The starting design is a nanobody that sits against a mostly helical face of its target, an HMA domain-containing protein from Pseudomonadota.

Target sequence: MAIFRINDMKCGACAPRIQRSILAIDDEAKIGVNARDKTVQVSGDLSDTDYMLAIQAAGYTPELLALAEAEQANAEKPQTKCCDSTSVKTSCCG

Starting nanobody: EVQLVESGGGLVQAGGSLRLSCAASGFTVSSNSMGWYRQAPGKQRVVVASINSRSRTIYPDSVKGRFTISRDNAKNTVYLQMNSLKPEDTAVYYCAKLYLTGGGLSYHWGQGTQVTVSS

Co-folded model of the target and the binder:
Amino acid sequence: MAIFRINDMKCGACAPRIQRSILAIDDEAKIGVNARDKTVQVSGDLSDTDYMLAIQAAGYTPELLALAEAEQANAEKPQTKCCDSTSVKTSCCG
Amino acid sequence: EVQLVESGGGLVQAGGSLRLSCAASGFTVSSNSMGWYRQAPGKQRVVVASINSRSRTIYPDSVKGRFTISRDNAKNTVYLQMNSLKPEDTAVYYCAKLYLTGGGLSYHWGQGTQVTVSS
């Protein structure tokens, strides 16, 4: 099981894009997205690199976390702001 | 030593096609994750195609259906077939070998090949 932090994930609408991209390469992957903590948990048979590439292709920048760091990230307060339309990276809602 | 040499770039009219090649040495392309990236002037380098060791391919929506990554294991070479080219595809295209270091993606980059699409 791998956990990725995606600091440029701004809203819950980003989650379906990330899930679609991962499922395109591994249709049996189990995916948990926490938009509040900006983390994605993936359980599947492919390498961590493959899942990172899928997240990158969805337009985001993943960082692989250790399991202990992932639990700490999940304990943080939720984020309130969704997409920022003033930036080119606003693709998180698109 | 890992080396990647891109070729096949050039000037092409909108709607045209180009095939880029990436000759690899120092490792086996079929055993690694490989990718094509592009960088337009003043912009970040972004992925346009990747292929893993099991021949699974990934494309962002902006190029899906137009670009195809493939490899020839006998030549240890990765290709990017680019069809229906648009002026927005103008960029330097880079081949990359991908690997993990310290929780992040790392790259061995080629030198890049310029693709210019005129309207």

Every structure and change in binding described here is a computational prediction, not an observation. Residues are numbered sequentially along each chain, not by an antibody scheme.

The binder's Ser50, Ile58 and Leu98 gather around target Leu53, while its Leu100 and Leu105 lie against target Met52. From CDR2, Asn52 hydrogen-bonds to target Asp50 and Arg56 to the backbone of target Ile25. From CDR3, Gly103 pairs backbone to backbone with target Leu64. Target Gln56 forms hydrogen bonds with the binder's Tyr37 and Tyr107 and rests against its Val47.

## Mutant 1: positions 56, 58 and 103

The binder takes methionine in place of Arg56 and tyrosine in place of both Ile58 and Gly103. Arg56 and Gly103 bond to the target's backbone, and Ile58 touches target Ile25, Leu53 and Ala54. I'd call this set a loser for predicted binding, so the starting design remains the running best. The mutant cannot be placed reliably on the target, and no one mutation can be blamed.

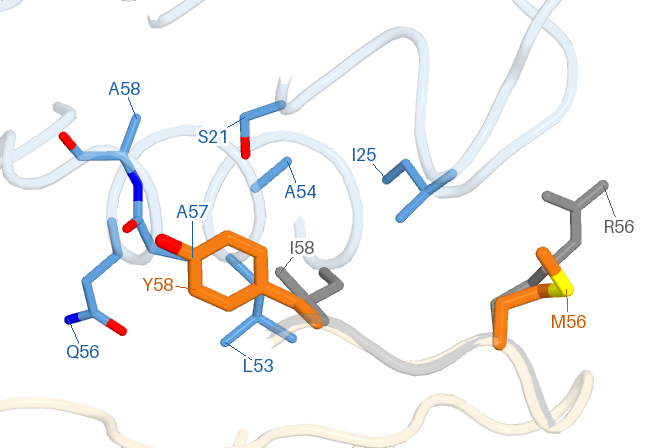
Tyrosine in place of Ile58 and methionine in place of Arg56, overlaid on the earlier pose, with old side chains gray, new ones orange and target residues, including Ile25, Leu53 and Ala54, blue. The close-ups each come from a single predicted structure, whose polar contacts are dashed; the text follows the consensus of the predictions, so the two can differ.

## Mutant 2: positions 56, 58 and 100

This mutant has glycine in place of Arg56, leucine in place of Ile58 and isoleucine in place of Leu100. The first two original residues meet the target around Ile25, and the third touches target Met52. After these mutations, the predicted affinity is lower, and they are dropped. No dependable bound structure emerges to show which is responsible.

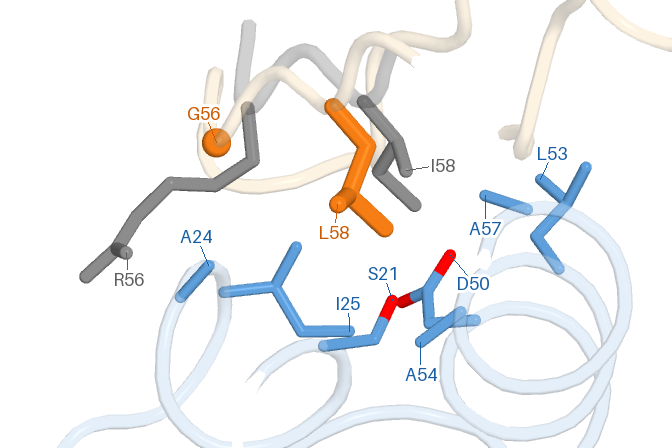
Leucine in place of Ile58 and glycine in place of Arg56, near target Ile25, Asp50, Leu53 and Ala54.

## Mutant 3: position 33

Aspartate goes in place of Ser33, a CDR1 residue that only grazes target Thr49, Asp50 and Leu53. The computed verdict on this variant is strongly beneficial, and it becomes the running best.

Asp33 merely brushes target Thr49, so its own contacts do not explain the gain. The effect may be indirect: in this design the binder's Arg56 also forms a salt bridge with target Asp50 and leans on target Leu46.

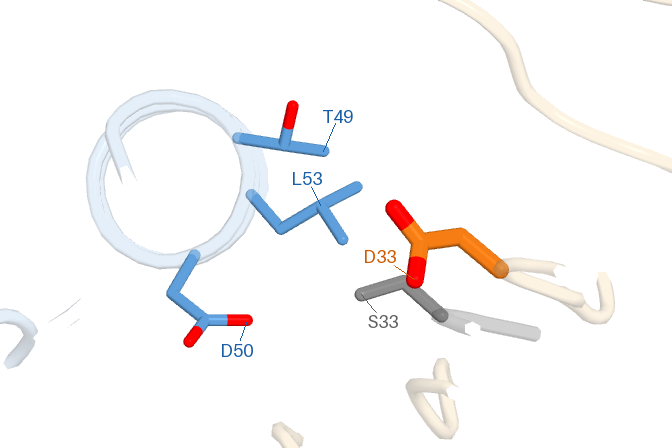
Aspartate in place of Ser33, with target Thr49, Asp50 and Leu53.

## Mutant 4: position 56

Alanine goes in place of Arg56, which engages the target's Ile25 backbone, Leu46 and Asp50. The predicted verdict is a loss, so arginine stays. Ala56 makes no lasting contact with the target. The likely cost is the salt bridge and the packing of the long side chain, which a methyl group cannot supply.

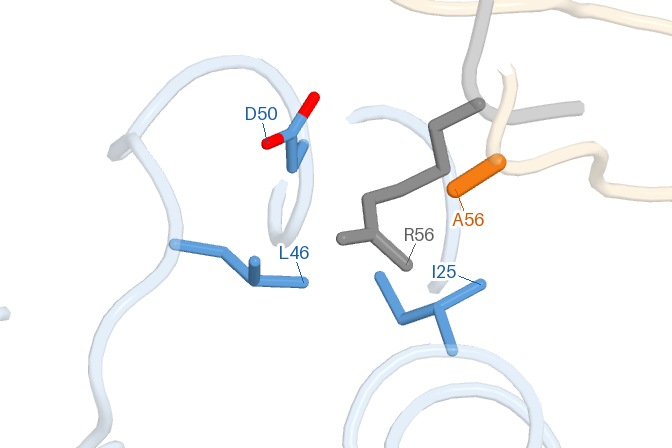
Alanine in place of Arg56, with target Ile25, Leu46 and Asp50.

## Mutant 5: position 58

Tyrosine goes in place of Ile58, which covers target Ile25, Leu53 and Ala54. This is expected to leave the binder holding the target far less tightly, and it is not kept. The model finds no trustworthy placement. Plausibly, a long, rigid ring with a polar tip fits this small nonpolar patch poorly.

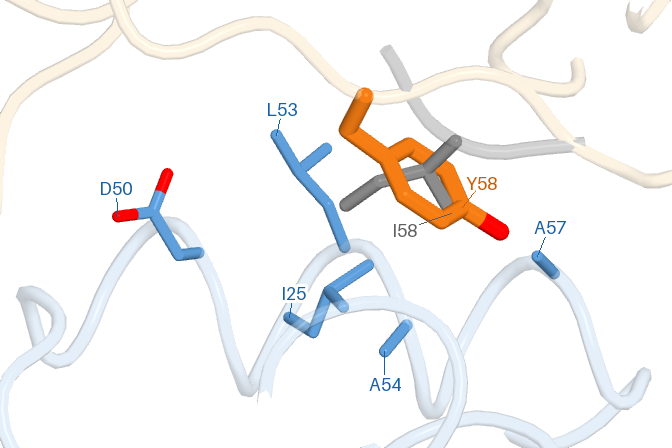
Tyrosine in place of Ile58, with target Ile25, Leu53, Ala54 and Ala57.

## Mutant 6: position 104

Leucine goes in place of Gly104, a CDR3 residue in faint contact with target Met52. I'd call this a winner for predicted binding, and it joins Asp33 in the running best. Leu104 lies against target Glu63, probably using the carbon stretch of the glutamate as a packing surface. Replacing glycine may also steady the loop.

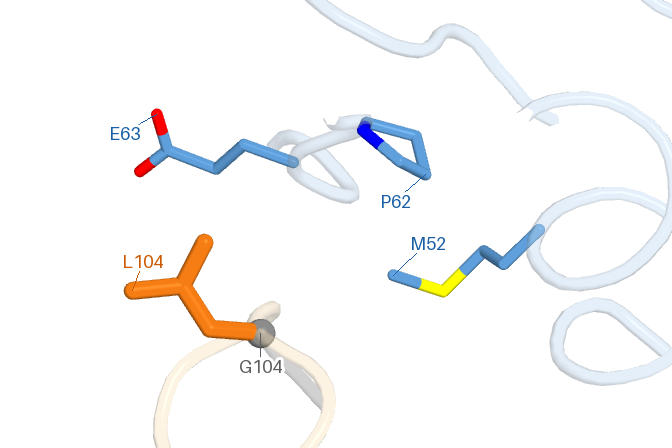
Leucine in place of Gly104, with target Met52, Pro62 and Glu63.

## Mutant 7: position 52

Leucine goes in place of the binder's Asn52, which hydrogen-bonds to target Asp50. After this mutation, the computed affinity is lower, so asparagine stays.

Leu52 touches target Asp50 and Leu53 but cannot make the hydrogen bond. Binder Arg56 loses its hold on target Asp50 and Leu46, and binder Val47 loses a contact with target Ala57. Binder Asp33 now meets target Leu53 and sits near the like charge of Asp50. Depriving that target carboxylate of polar partners is the likely penalty.

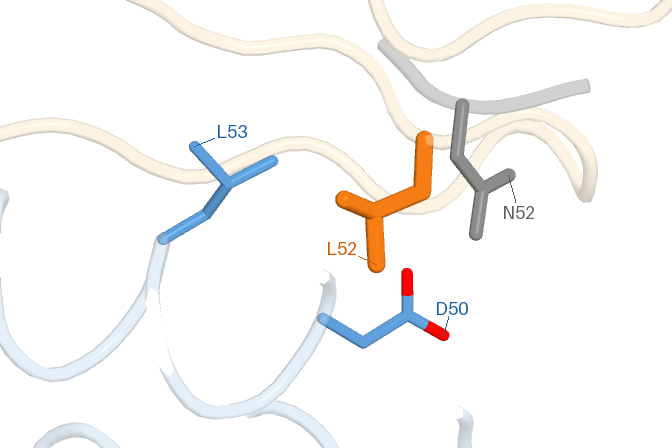
Leucine in place of Asn52, with target Asp50 and Leu53.

## Mutant 8: position 104

Isoleucine goes in place of Leu104, which rests on target Glu63. The model's verdict on this variant is inconsequential, and the running best keeps leucine. Ile104 makes the same contact, suggesting that this spot cares little where the side chain branches.

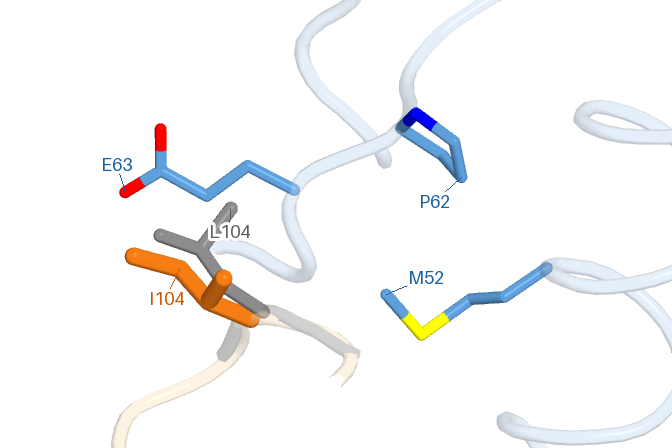
Isoleucine in place of Leu104, with target Met52, Pro62 and Glu63.

## Mutant 9: position 98

Glycine goes in place of Leu98, which presses against target Leu53. The predicted verdict is a large loss, and the mutation is discarded. The mutant has no well-defined position on the target. Removing the side chain probably leaves a hole in the hydrophobic center of the interface and may loosen CDR3.

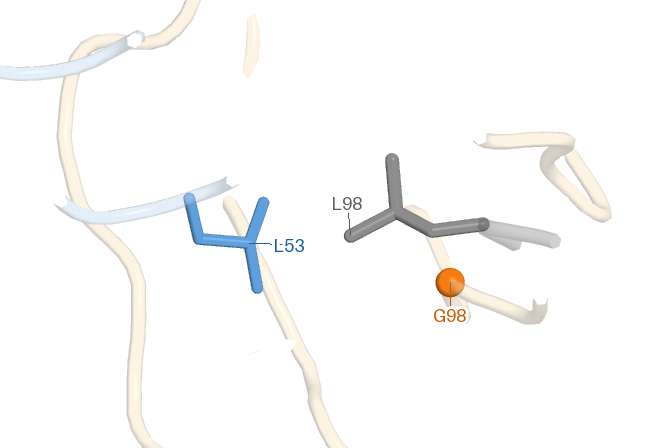
Glycine in place of Leu98, with target Leu53.

## Mutant 10: positions 103, 104 and 107

CDR3 takes serine in place of Gly103, tryptophan in place of Leu104 and lysine in place of Tyr107. The old residues engage target Leu64, Glu63 and Gln56, respectively. The set is expected to leave the binder binding less tightly, so the running best stands.

Ser103 keeps the backbone pairing and adds a hydrogen bond to the backbone of target Leu64, while Trp104 spreads over target Pro62 and Glu63. However, Lys107 hardly reaches target Gln56, and binder Leu105 comes off target Met52. These losses may outweigh the additions, though the mutations cannot be judged separately.

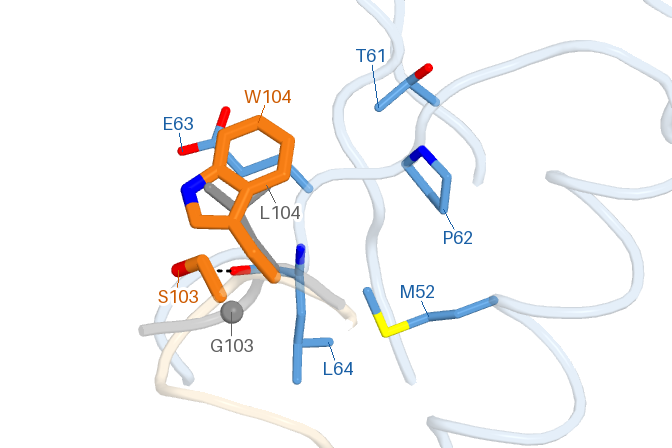
Serine in place of Gly103 and tryptophan in place of Leu104, with target Met52, Pro62, Glu63 and Leu64.

## Mutant 11: position 103

Asparagine goes in place of Gly103, the backbone partner of target Leu64. I'd call this a loser for modelled binding, and glycine stays. Asn103 preserves the pairing, hydrogen-bonds to target Glu63 and lies against both target residues, so the contacts do not explain the decline. Perhaps the loop prefers a backbone shape that glycine adopts most easily.

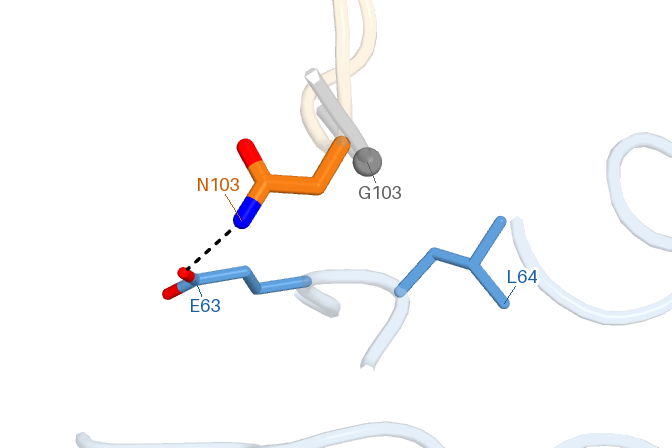
Asparagine in place of Gly103, with target Glu63 and Leu64.

## Mutant 12: positions 56, 58 and 98

This mutant has alanine in place of Arg56, leucine in place of Ile58 and isoleucine in place of Leu98. Arg56 engages target Ile25, Leu46 and Asp50, while the other two both touch target Leu53. After these mutations, the predicted affinity is higher, and all three enter the running best.

Ala56 has no stable contact, Leu58 covers target Ile25, Leu53 and Ala54 as isoleucine does, and Ile98 stays on target Leu53. Elsewhere, binder Leu105 gains target Gln56, and binder Asp33 meets target Leu53 while nearing the like charge of Asp50. The binder's Val47 and Pro60 part from target Ala57.

Since Ala56 alone is unfavorable in mutant 4, the reshaped aliphatic side chains may let the binder settle in a way that makes arginine dispensable. Neither is tested alone, so the credit belongs to the combination.

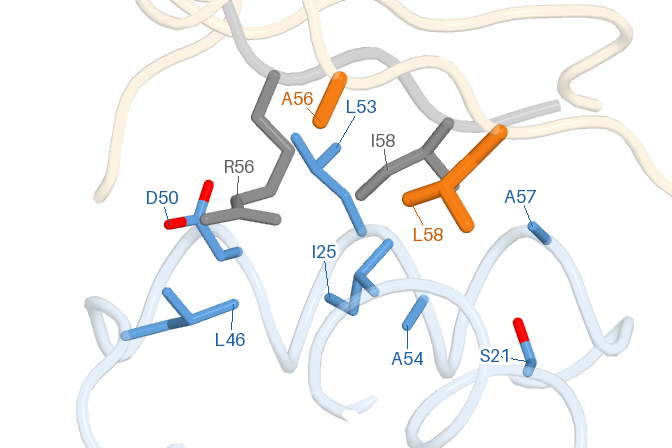
Leucine in place of Ile58 and alanine in place of Arg56, with target Ile25, Leu46, Asp50, Leu53 and Ala54.

## Mutant 13: positions 33, 58 and 100

The binder takes asparagine in place of Asp33, serine in place of Leu58 and tryptophan in place of Leu100. Asp33 and Leu58 border target Leu53, and Leu100 touches target Met52. The computed verdict on this variant is severely detrimental, and it is set aside. No credible complex forms in the model. Lost hydrophobic cover at position 58 or crowding at 100 could contribute, as could the lost charge at 33.

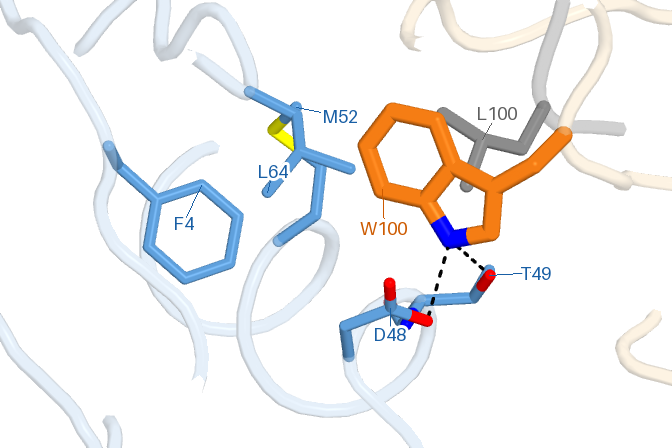
Tryptophan in place of Leu100, with target Phe4, Thr49, Met52 and Leu64.

## Mutant 14: position 58

Methionine goes in place of Leu58, which sits on target Ile25, Leu53 and Ala54. The predicted verdict is neutral, so leucine stays. Met58 reaches the same residues, which suggests that the patch accepts nonaromatic hydrophobic side chains of about this size.

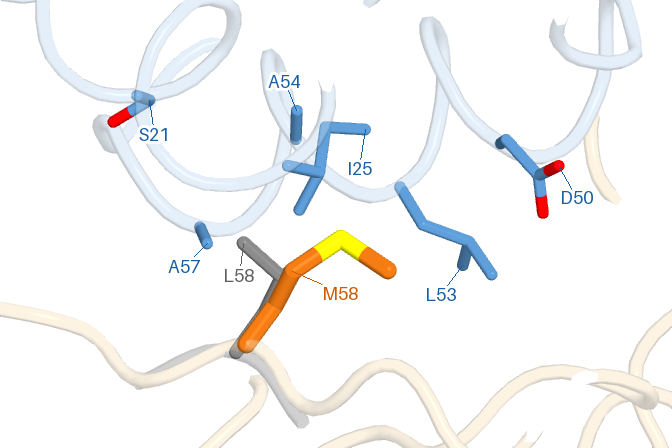
Methionine in place of Leu58, with target Ile25, Leu53 and Ala54.

## Mutant 15: positions 50, 100 and 103

This mutant has leucine in place of Ser50, methionine in place of Leu100 and aspartate in place of Gly103. Ser50 now only skims target Leu53, Leu100 touches target Met52, and Gly103 pairs with target Leu64. By prediction, the set leaves the binder less tightly bound, and it is not adopted.

Leu50 closes on target Leu53, Met100 reaches target Thr49, Met52 and Leu64, and Asp103 lies against target Leu64 with the pairing intact. Binder Leu105 loses target Gln56. The contacts offer no clear cause, although a cost for replacing Gly103 would agree with mutant 11.

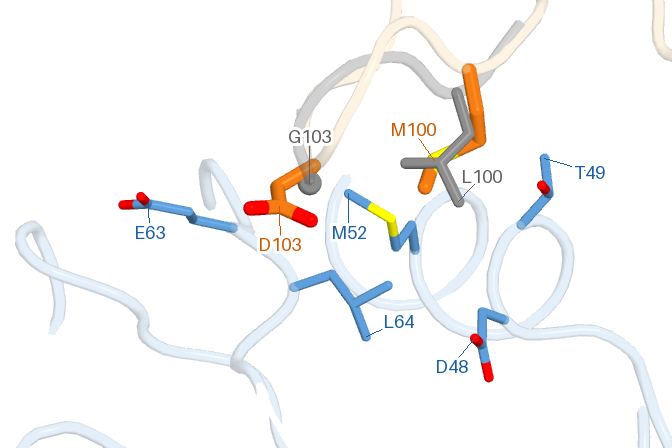
Methionine in place of Leu100 and aspartate in place of Gly103, with target Thr49, Met52, Glu63 and Leu64.

## Mutant 16: positions 50, 58 and 107

The binder takes tryptophan in place of Ser50, glutamate in place of Leu58 and glutamine in place of Tyr107. Ser50 grazes target Leu53, Leu58 covers the patch around it, and Tyr107 hydrogen-bonds to target Gln56. I'd call this a heavy loser for predicted binding, and the running best is unchanged. The pose is too uncertain to read. Added bulk and a charge beside target Leu53 are plausible causes, but neither is isolated.

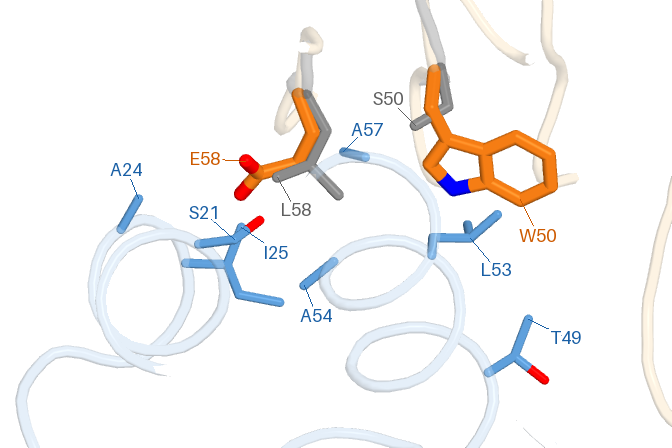
Glutamate in place of Leu58 and tryptophan in place of Ser50, overlaid on the earlier pose beside target Ile25, Leu53 and Ala54.

## Mutant 17: position 52

Arginine goes in place of the binder's Asn52, the hydrogen-bond partner of target Asp50. After this mutation, the modelled affinity is lower, and asparagine is retained. Arg52 forms a salt bridge with target Asp50 and also touches target Ile25, which looks favorable and leaves the result unexplained. Confining and desolvating a long charged side chain may cost more than the bridge returns.

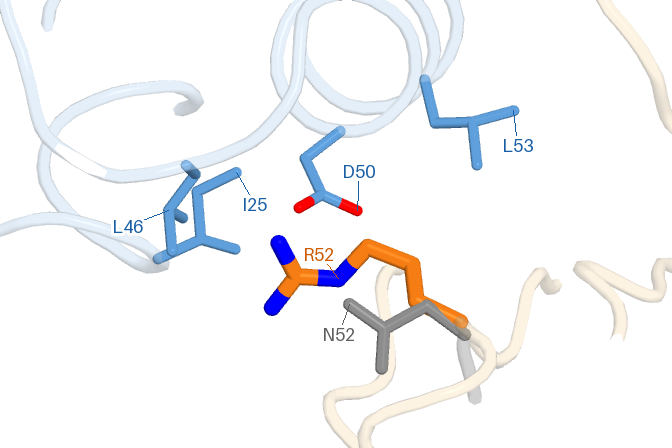
Arginine in place of Asn52, with target Ile25, Leu46, Asp50 and Leu53.

## Mutant 18: positions 50, 103 and 105

This mutant has leucine in place of Ser50, methionine in place of Gly103 and glutamine in place of Leu105. Ser50 brushes target Leu53, Gly103 pairs with target Leu64, and Leu105 spans target Met52, Leu53 and Gln56. The predicted verdict on this variant is highly detrimental, so nothing carries forward. With no reliable complex, I can only suspect the polar side chain at a hydrophobic contact, along with the loss of glycine.

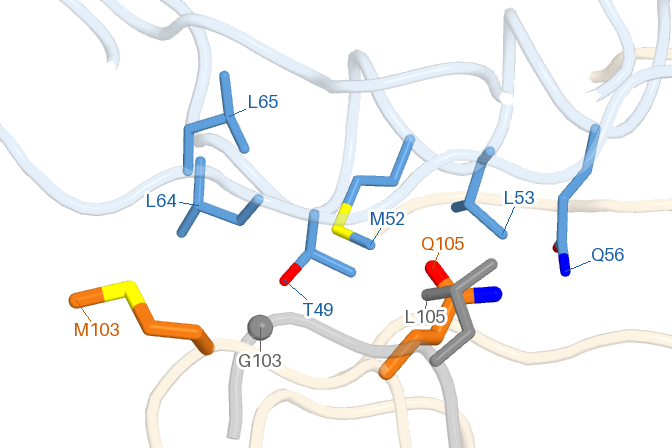
Glutamine in place of Leu105 and methionine in place of Gly103, with target Met52, Leu53, Gln56 and Leu64.

## Mutant 19: positions 103, 105 and 107

CDR3 takes tyrosine in place of Gly103, glycine in place of Leu105 and aspartate in place of Tyr107. Between them, the old residues hold target Leu64, Met52, Leu53 and Gln56. The computed verdict is a large loss, and the running best stands. The model settles on no convincing pose. The set probably strips CDR3 of both packing and hydrogen bonding, though each mutation's share is unknown.

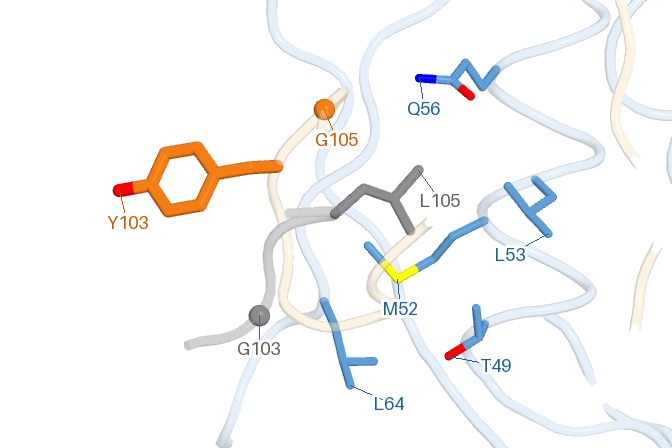
Tyrosine in place of Gly103 and glycine in place of Leu105, overlaid on the earlier pose beside target Met52, Leu53, Gln56 and Leu64.

## The final design and what the predictions favor

The overall best is mutant 12: EVQLVESGGGLVQAGGSLRLSCAASGFTVSSNDMGWYRQAPGKQRVVVASINSRSATLYPDSVKGRFTISRDNAKNTVYLQMNSLKPEDTAVYYCAKIYLTGGLLSYHWGQGTQVTVSS

It differs from the start by Asp33, Ala56, Leu58, Ile98 and Leu104. Its predicted binding is far better, and its interface is modelled with confidence.

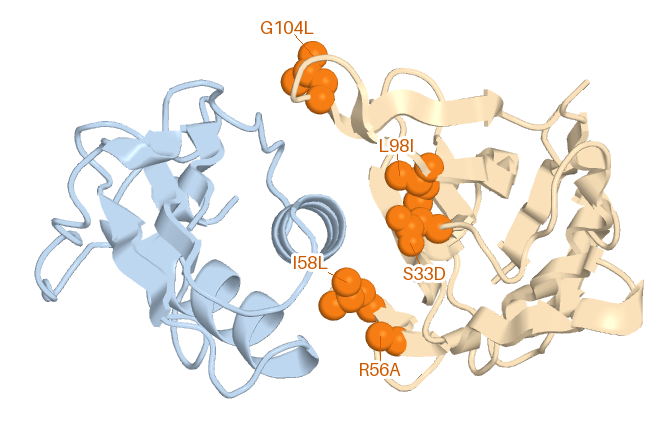
The whole final complex, with the target pale blue, the binder pale orange and the side chains that differ from the start as orange spheres.

The predictions favor medium-sized aliphatic side chains over target Met52 and Leu53, supplied by binder positions 58, 98, 100 and 105. Position 58 accepts isoleucine, leucine or methionine, and position 98 leucine or isoleucine. At binder position 104, leucine or isoleucine adds useful packing against target Glu63.

Around this center, the favored design keeps hydrogen bonds from Asn52 to target Asp50, from Tyr37 and Tyr107 to target Gln56, and from the Gly103 backbone to target Leu64. Neither tyrosine is tested alone. Aspartate at binder position 33 gives the largest predicted gain of any single mutation, for reasons its contacts leave open. Binder Arg56 helps in one setting yet can be given up when positions 58 and 98 change with it.

On the binder, the predictions argue against tyrosine at 58, glycine at 98, and leucine or arginine at 52. Every mutant that replaces Gly103 also fares worse, even when it adds contacts. Polar residues at 58 and replacements at 50, 100, 105 or 107 appear only in losing combinations, so they call for caution on weaker evidence.